The surface this nanobody covers on a cupin from Pseudoalteromonas is mostly strand, with loops along its edges. It mixes hydrophobic side chains with polar and charged ones.

Target: MGSVQHATFKGLAITPLYKDDFEDVSLLHFKAGANMQISASGGAELLVLEGDVSEQSDVLVKHSWLRLPINSELNITAGKHGAKVWLKLGHLTDVNKQIERVQNA

Starting binder: QVQLVESGGGLVQAGGSLRLSCGASGTTISDYSMGWYRQASGKQRELVASIDTFGDTDYADSVKGRFTISRDNAKNTVYLQMNSLKPEDTAVYYCKATTLGNRGLHDYWGQGTQVTVSS

Co-folded model of the target and the binder:
């Protein structure tokens, strides 16, 4: 049984862009060195818009993108100039149910 | 139990001003991105103004220069100063708080406060 935590990430500002029953999309602004660790249980897609982030041993610079499958963990740290990233979560959880709901809407 | 309660709405003549307040309980808003949304009768709810945890703001084009969002973390309150009001600003105004948890975005909404601008 998983619980939703409402803890915030230090040094991180969030601009929510879109949310429905299937996915979240947000714009994230990291101060230098800020870390975010979040479950990508429904998959994740991240695009670096400004600055850079480190994911594990990889550095993702402006215009880099990262896609993670379901049941992944996303752990990134902004570089010395901070970062701005676009983040989508949850979009892979049940593609067939998403297609059916769109057709019936 | 997070609750958001809007206040300050009412009837005002065109060209007038109102200040909306959104008081929060059950949490500390300093950790949330805060926003004001509005919904006019028969229309979709739209973002009016937002302020993030860094204090950076954004505004809908239709309200730029007339509305100002601000936050007072010590009072756990977010404000929307609305100047030079027009009849098209008539709507129910909602406060929203958003944070990113370990499983995605979490939104909380207030119940809304009516703003009516007469011509």
């Amino acid at each position: 049984m998983g619980s939703v935590q409402h803890a915030t990430f230090k040094g991180l500002a969030i601009t929510p862009l879109y949310k429905d029953d299937f996915e979240d999309v947000s714009l994230l602004h990291f101060k230098a060195g800020a870390n975010m660790q979040i479950s990508a249980s429904g998959g994740a897609e991240l695009l670096v818009l400004e600055g850079d982030v480190s994911e594990q041993s990889d550095v993702l610079v402006k215009h880099s993108w990262l896609r993670l499958p379901i049941n992944s963990e996303l752990n990134i740290t902004a570089g010395k100039h901070g970062a701005k990233v676009w983040l989508k979560l949850g979009h892979l959880t049940d593609v067939n149910k998403q297609i059916e709901r769109v057709q019936n809407a | 139990q997070v609750q958001l309660v809007e206040s300050g709405g009412g009837l005002v003549q065109a060209g007038g001003s109102l200040r909306l307040s959104c008081g929060a309980s059950g949490t500390t808003i300093s950790d949330y991105s805060m926003g004001w949304y509005r919904q006019a009768s028969g229309k979709q709810r739209e973002l009016v103004a937002s302020i993030d945890t860094f204090g950076d703001t954004d505004y809908a084009d239709s309200v730029k220069g007339r509305f100002t969002i601000s936050r007072d973390n010590a009072k756990n309150t977010v404000y929307l100063q609305m100047n030079s009001l027009k009849p098209e600003d008539t709507a129910v105004y909602y406060c929203k708080a958003t944070t990113l948890g370990n499983r995605g975005l979490h939104d909380y909404w207030g119940q809304g406060t009516q703003v009516t601008v007469s011509s």

Every structure and verdict here comes from computation, and no affinity has been measured. Numbering runs sequentially along each chain, with no antibody scheme. Each mutant is built on and compared with the template, the best design so far.

Do G101D and L105K, both in CDR3, improve binding, or are they a liability? They improve predicted binding, and the mutant becomes the template. L105 lay against the target's P16, D24 and S26. In a shifted pose, K105 gives up backbone hydrogen bonds to K19 and D24 but forms a salt bridge with D24 and a hydrogen bond to S26. D101 rests on the target's A7, which glycine only grazed. The charge pairing plausibly helps, though neither edit is tested alone.

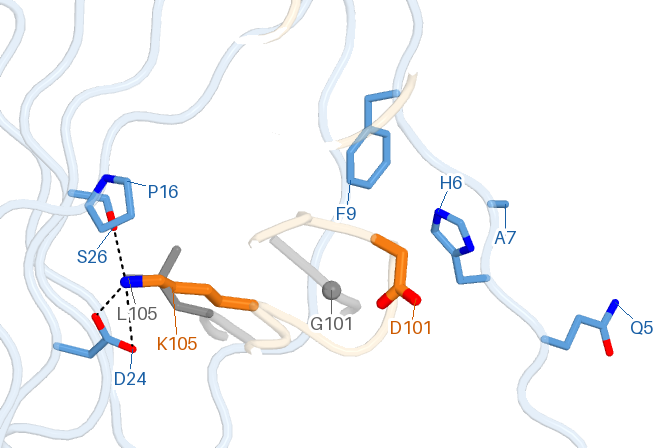
L105K and G101D near the target's A7, D24 and S26, with old side chains gray, new ones orange and target residues blue. Throughout, dashed lines are the polar contacts of just the one model drawn; the description keeps to bonds found in a majority of the models.

Do F54E and K105L make the binder hold the target better? No, predicted binding is far worse, and the mutant cannot be placed reliably. In CDR2, F54 covered the target's G11, L12, A13, H29 and K31. Glutamate replaces that broad ring with a charge, while leucine cannot keep the salt bridge to D24. Either loss could matter.

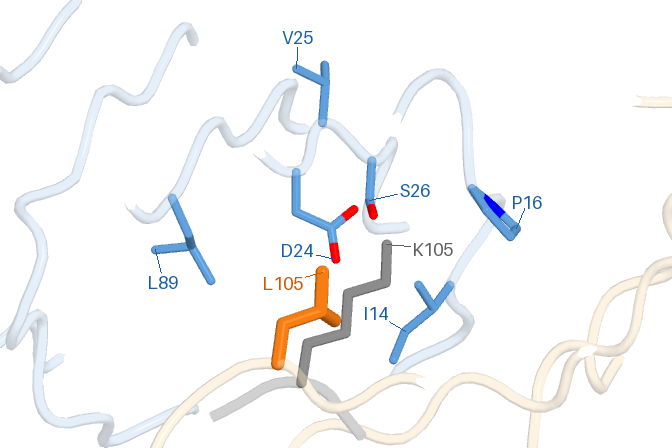
K105L beside the target's I14, P16, D24 and S26.

If we introduce D52N, T98L and D107F, does binding go down? Yes, it is expected to drop sharply, and the pose becomes uncertain. D52 touched the target's A13, T98 touched I14 and P16, and D107 paired with K19 while sitting near the like-charged D24. Phenylalanine removes both the attraction and the repulsion, and the blame cannot be divided among the edits.

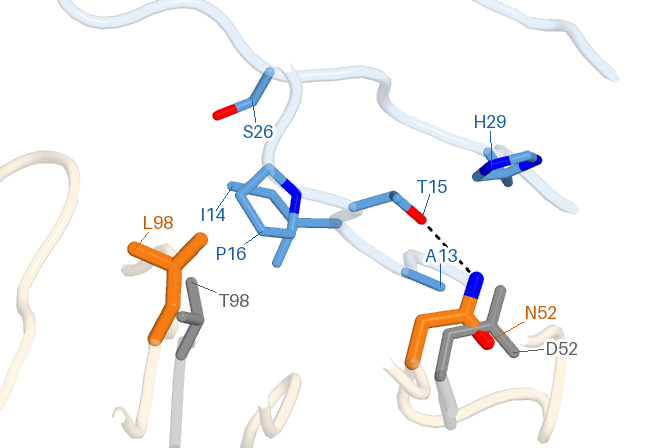
D52N and T98L near the target's A13, I14 and P16.

Might L100F, in CDR3, make this a weaker binder? Yes, it is predicted to be weaker. L100 sits in a hydrophobic pocket formed by the target's F9, L28, M36 and I38. The ring keeps those neighbours and adds I14, L87 and L89, so the contacts do not explain the setback.

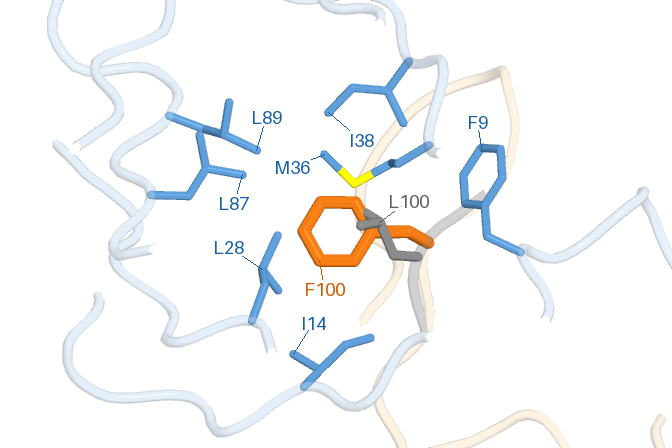
L100F among the target's F9, I14, L28, M36, I38, L87 and L89.

What does F54Y do to the strength of the complex? It weakens the modelled complex and leaves no dependable pose. Tyrosine adds only a hydroxyl to the ring that covered the target's G11 to A13, H29 and K31, which suggests that this spot has little tolerance for extra length or polarity.

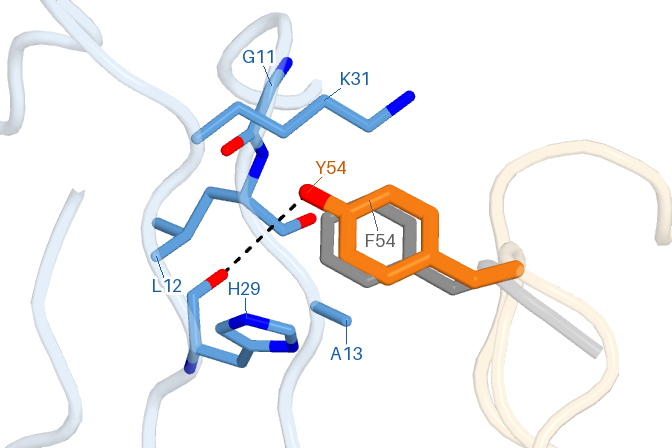
F54Y beside the target's G11, L12, A13, H29 and K31.

Suppose someone swaps in S33K, T53S and L100Y: is that an upgrade? No, it is a large predicted downgrade, with no trustworthy placement. S33, in CDR1, hydrogen-bonded to the backbone of the target's I14, and T53 only brushed L12 and A13. A charge beside I14 or a hydroxyl in the hydrophobic pocket could each be costly.

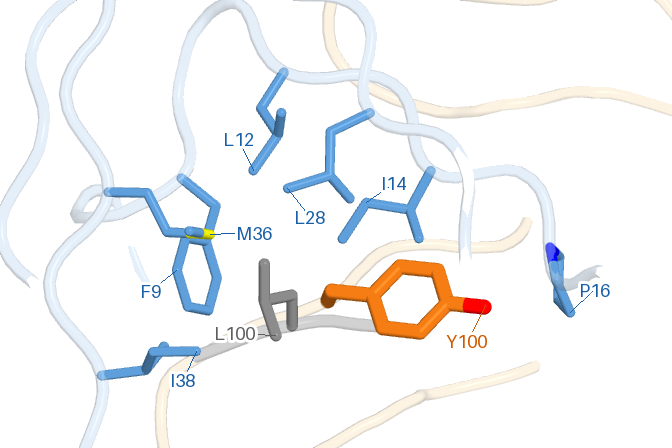
L100Y among the target's F9, I14, L28, M36 and I38.

Are Y32I, T53V and D107G a help or a liability? They are a heavy liability in the prediction, which finds no settled pose. Y32 had no steady contact and T53 very little, so losing the salt bridge from D107 to the target's K19 is one suspect. Altered loop shape is another.

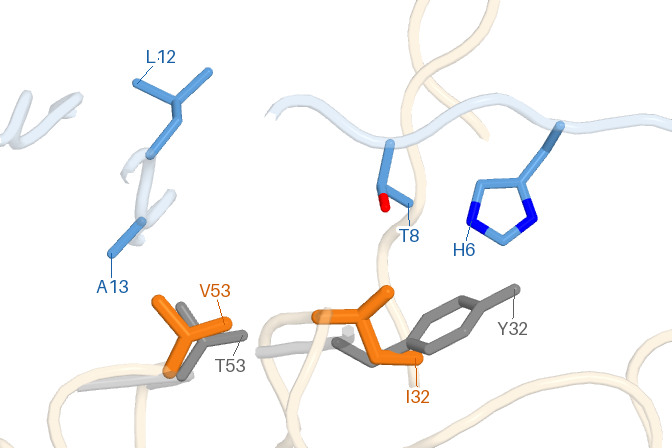
T53V and Y32I, overlaid on the template's pose, near the target's T8, L12 and A13.

Do D101M and G104M give a better grip? No, computed binding is far worse, and the binder's position is unclear. D101 lay against the target's A7, and G104 skimmed I38. Glycine permits backbone turns that other residues resist, so methionine may distort CDR3.

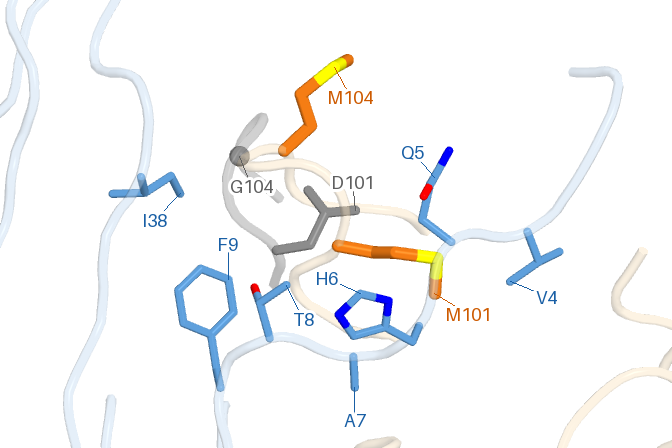
D101M and G104M near the target's A7, F9 and I38.

With S33M, T53S and N102Q, does binding fall? No, it is predicted to rise greatly, and this mutant is the new template. M33 trades serine's hydrogen bond for contact along the target's I14, T15 and P16. S53 hydrogen-bonds to the backbone of L12, which T53 hardly reached. Q102 keeps the backbone pairing with the target's S39 and adds another hydrogen bond there.

Elsewhere, the binder's D31 gains a salt bridge to K10, L100 shifts from M36 and I38 toward I14, and K105 loses its bond to S26. A closer fit along the strand may be the reason for the gain, but no single edit can claim it.

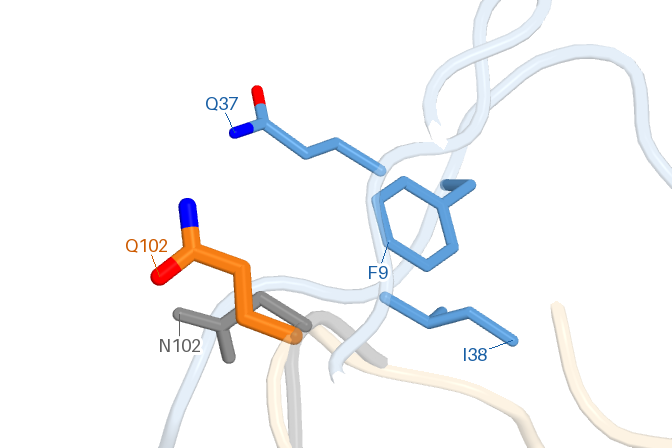
N102Q beside the target's F9, Q37 and I38.

Would G104N leave us with a weaker binder? Yes, a far weaker one by prediction, with no reliable pose. G104 hardly touched the target's I38, so there was little contact to lose. As with methionine, the likely trouble is that the loop needs glycine's flexibility or small size.

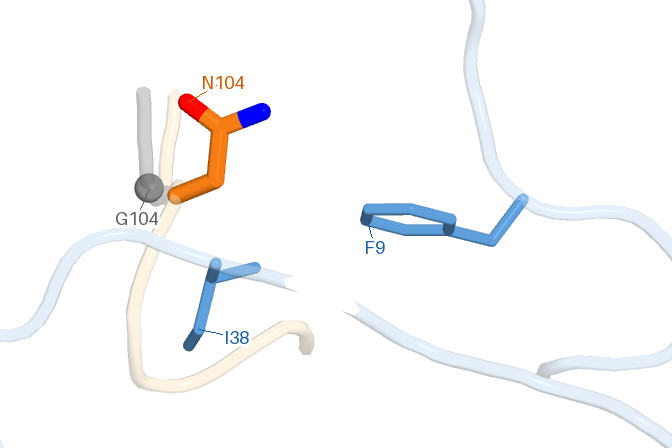
G104N, overlaid on the template's pose, near the target's F9 and I38.

How do D52E and K105Q affect the strength of the complex? They weaken it greatly in the model. E52 exchanges contact with the target's A13 for a hydrogen bond to T15. Q105 still lies against I14, P16 and D24, and its backbone bonds to K19 and D24, but the salt bridge is gone. The binder's Q102 also loses a bond to S39. The new hydrogen bonds apparently fail to compensate.

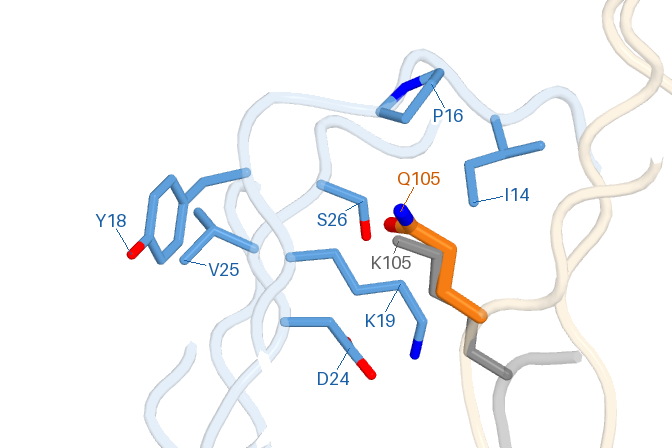
K105Q beside the target's I14, P16, K19 and D24.

Would swapping in D31Q, T99V and K105E be an upgrade? No, it is a steep computed downgrade, and the pose is in doubt. Q31 cannot keep the salt bridge to the target's K10, V99 removes a hydroxyl beside T8, and E105 would bring a negative charge up to D24. Poor charge matching is a reasonable inference.

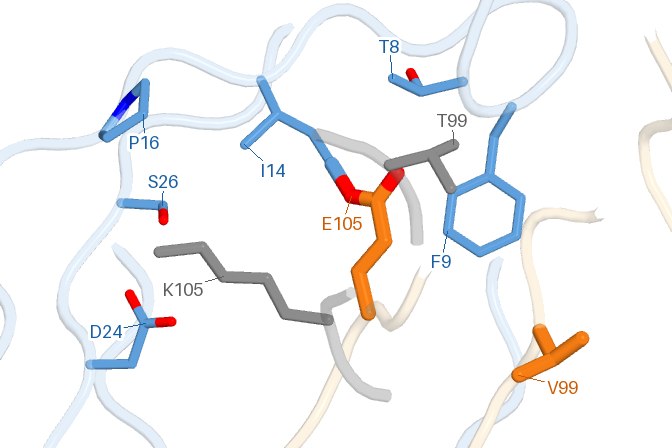
K105E and T99V near the target's T8, P16, D24 and S26.

Do G26L, L100I and K105N improve binding or harm it? They are predicted to harm it badly. The binder's G26 grazed the target's Q5, and L26 finds no steady partner. I100 keeps F9 and I14 but exchanges L28 for I38. Short, neutral N105 only brushes D24 and its neighbours, so the missing salt bridge is again a suspect.

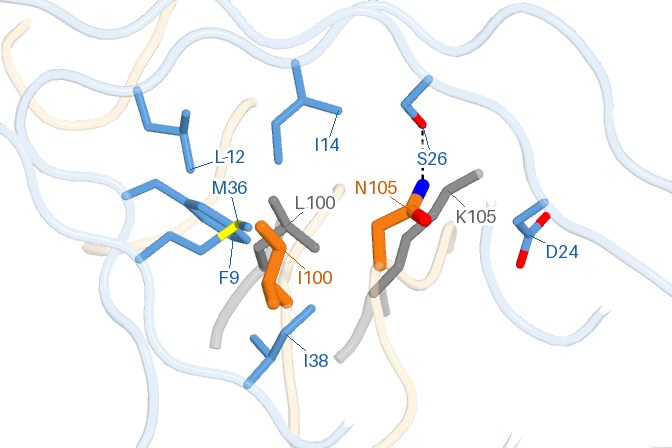
L100I and K105N near the target's F9, I14, D24 and I38.

Does L100F make the current template bind better? Yes, predicted binding goes up, and the edit is carried forward. Leucine here reached only the target's F9, I14 and L28, while phenylalanine adds M36, I38, L87 and L89. The binder's K105 also regains its bond to S26. This same edit lost before S33M, T53S and N102Q arrived. Perhaps those edits seat the loop to suit a ring, although its pocket partners are the same both times.

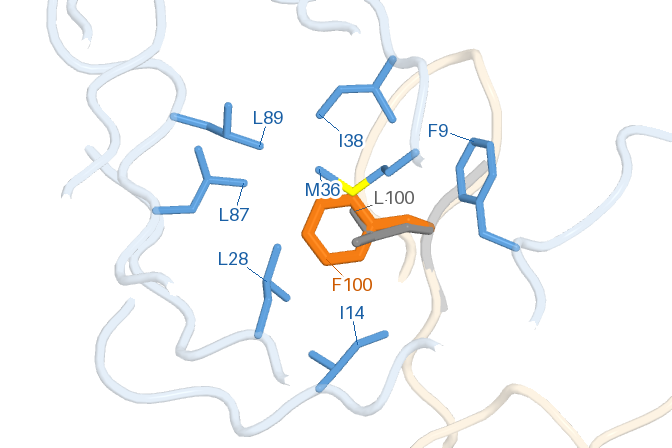
L100F with the target's F9, I14, L28, M36, I38, L87 and L89.

If we bring in D52G and Q102N, does binding go down? Yes, it plunges in the prediction, and no pose is convincing. Glycine removes the side chain that touched the target's A13. Q102 now hydrogen-bonds to H6 as well as S39, and the shorter asparagine may not reach both.

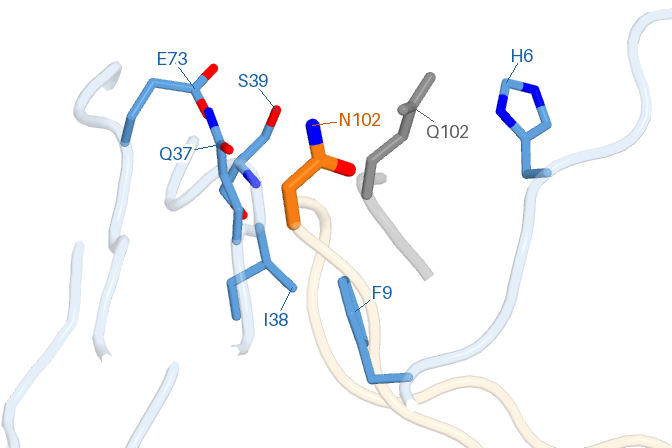
Q102N, overlaid on the template's pose, near the target's H6, I38 and S39.

Might D31F and Y32I make for a weaker binder? Yes, it is expected to be much weaker, and its placement is uncertain. D31 hydrogen-bonded to the target's T8 and paired with K10, and phenylalanine's side chain can do neither. Isoleucine also replaces the Y32 ring, which by now rests on T8.

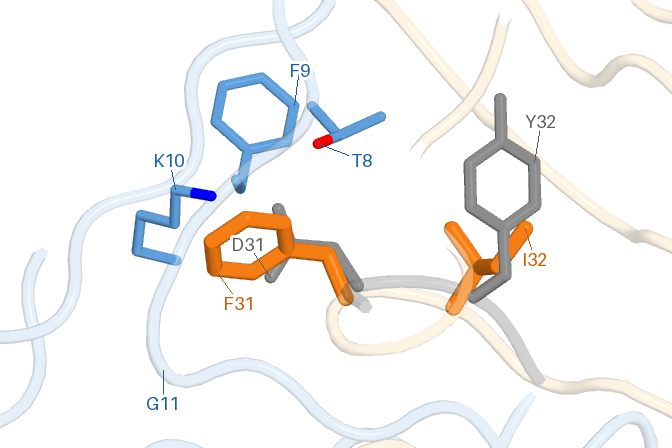
D31F and Y32I, overlaid on the template's pose, near the target's T8 and K10.

What do D31E, F100L and G104P do to the complex? They greatly weaken the computed complex, leaving its geometry unresolved. E31 keeps the charge that faced the target's K10 but lengthens it, leucine offers the pocket less bulk, and proline stiffens the backbone where glycine sat. Any of these could contribute.

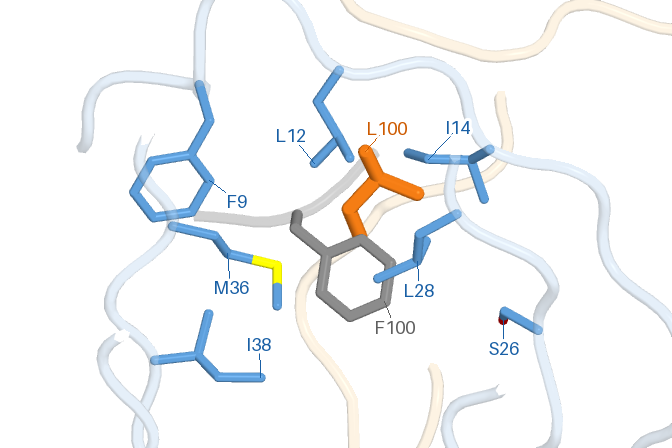
F100L, overlaid on the template's pose, among the target's F9, I14, L28, M36 and I38.

Suppose we try F100L, R103N and K105H: is that an upgrade? No, it is a major predicted downgrade. L100 retains only the target's L28 and I38, and N103 loses arginine's contact with H6. H105 hydrogen-bonds to D24 and S26 but forms no salt bridge. A half-filled pocket and a lost charge pair probably both count.

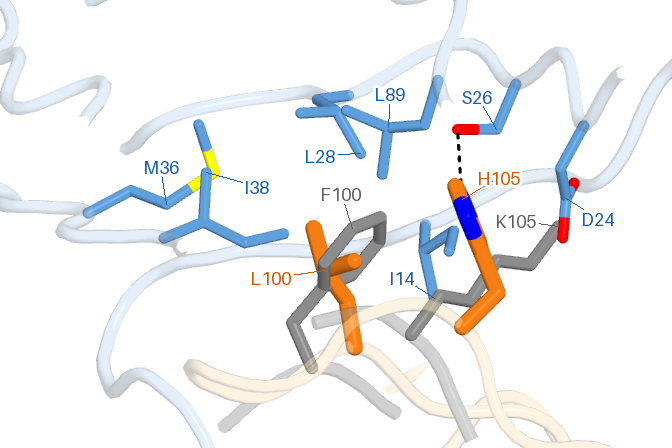
F100L and K105H near the target's D24, S26, L28 and I38.

The best design overall carries S33M, T53S, L100F, G101D, N102Q and L105K. It has a confidently modelled interface and is predicted to bind far better than the start.

Final binder: QVQLVESGGGLVQAGGSLRLSCGASGTTISDYMMGWYRQASGKQRELVASIDSFGDTDYADSVKGRFTISRDNAKNTVYLQMNSLKPEDTAVYYCKATTFDQRGKHDYWGQGTQVTVSS

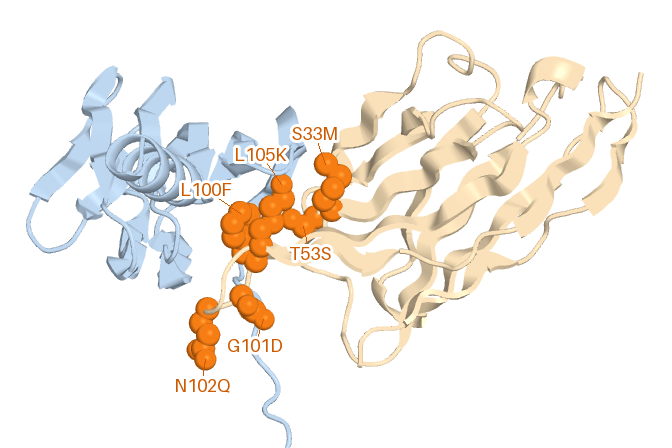
The final complex, with the target pale blue, the binder pale orange and side chains that differ from the start as orange spheres.

The predictions favor hydrophobic side chains at the heart of this site. They put the binder's F54 over the target's G11 to A13, M33 along I14 and P16, and F100 in the pocket lined by F9, L28 and I38. That last ring helps only once M33, S53 and Q102 are present.

Around this core they favor matched charges, with the binder's K105 facing D24, D31 facing K10 and D107 facing K19. They also favor hydrogen bonds from S53 to the target's L12 backbone and from Q102 to H6 and S39. Support for these comes from grouped edits, so each assignment is tentative.

The clearest things to avoid are a hydroxyl on the ring at binder position 54 and the loss of glycine at 104, both of which fail as single edits. Removing the charge pairs or replacing D52 also looks risky, since every mutant that does so is predicted to bind far worse.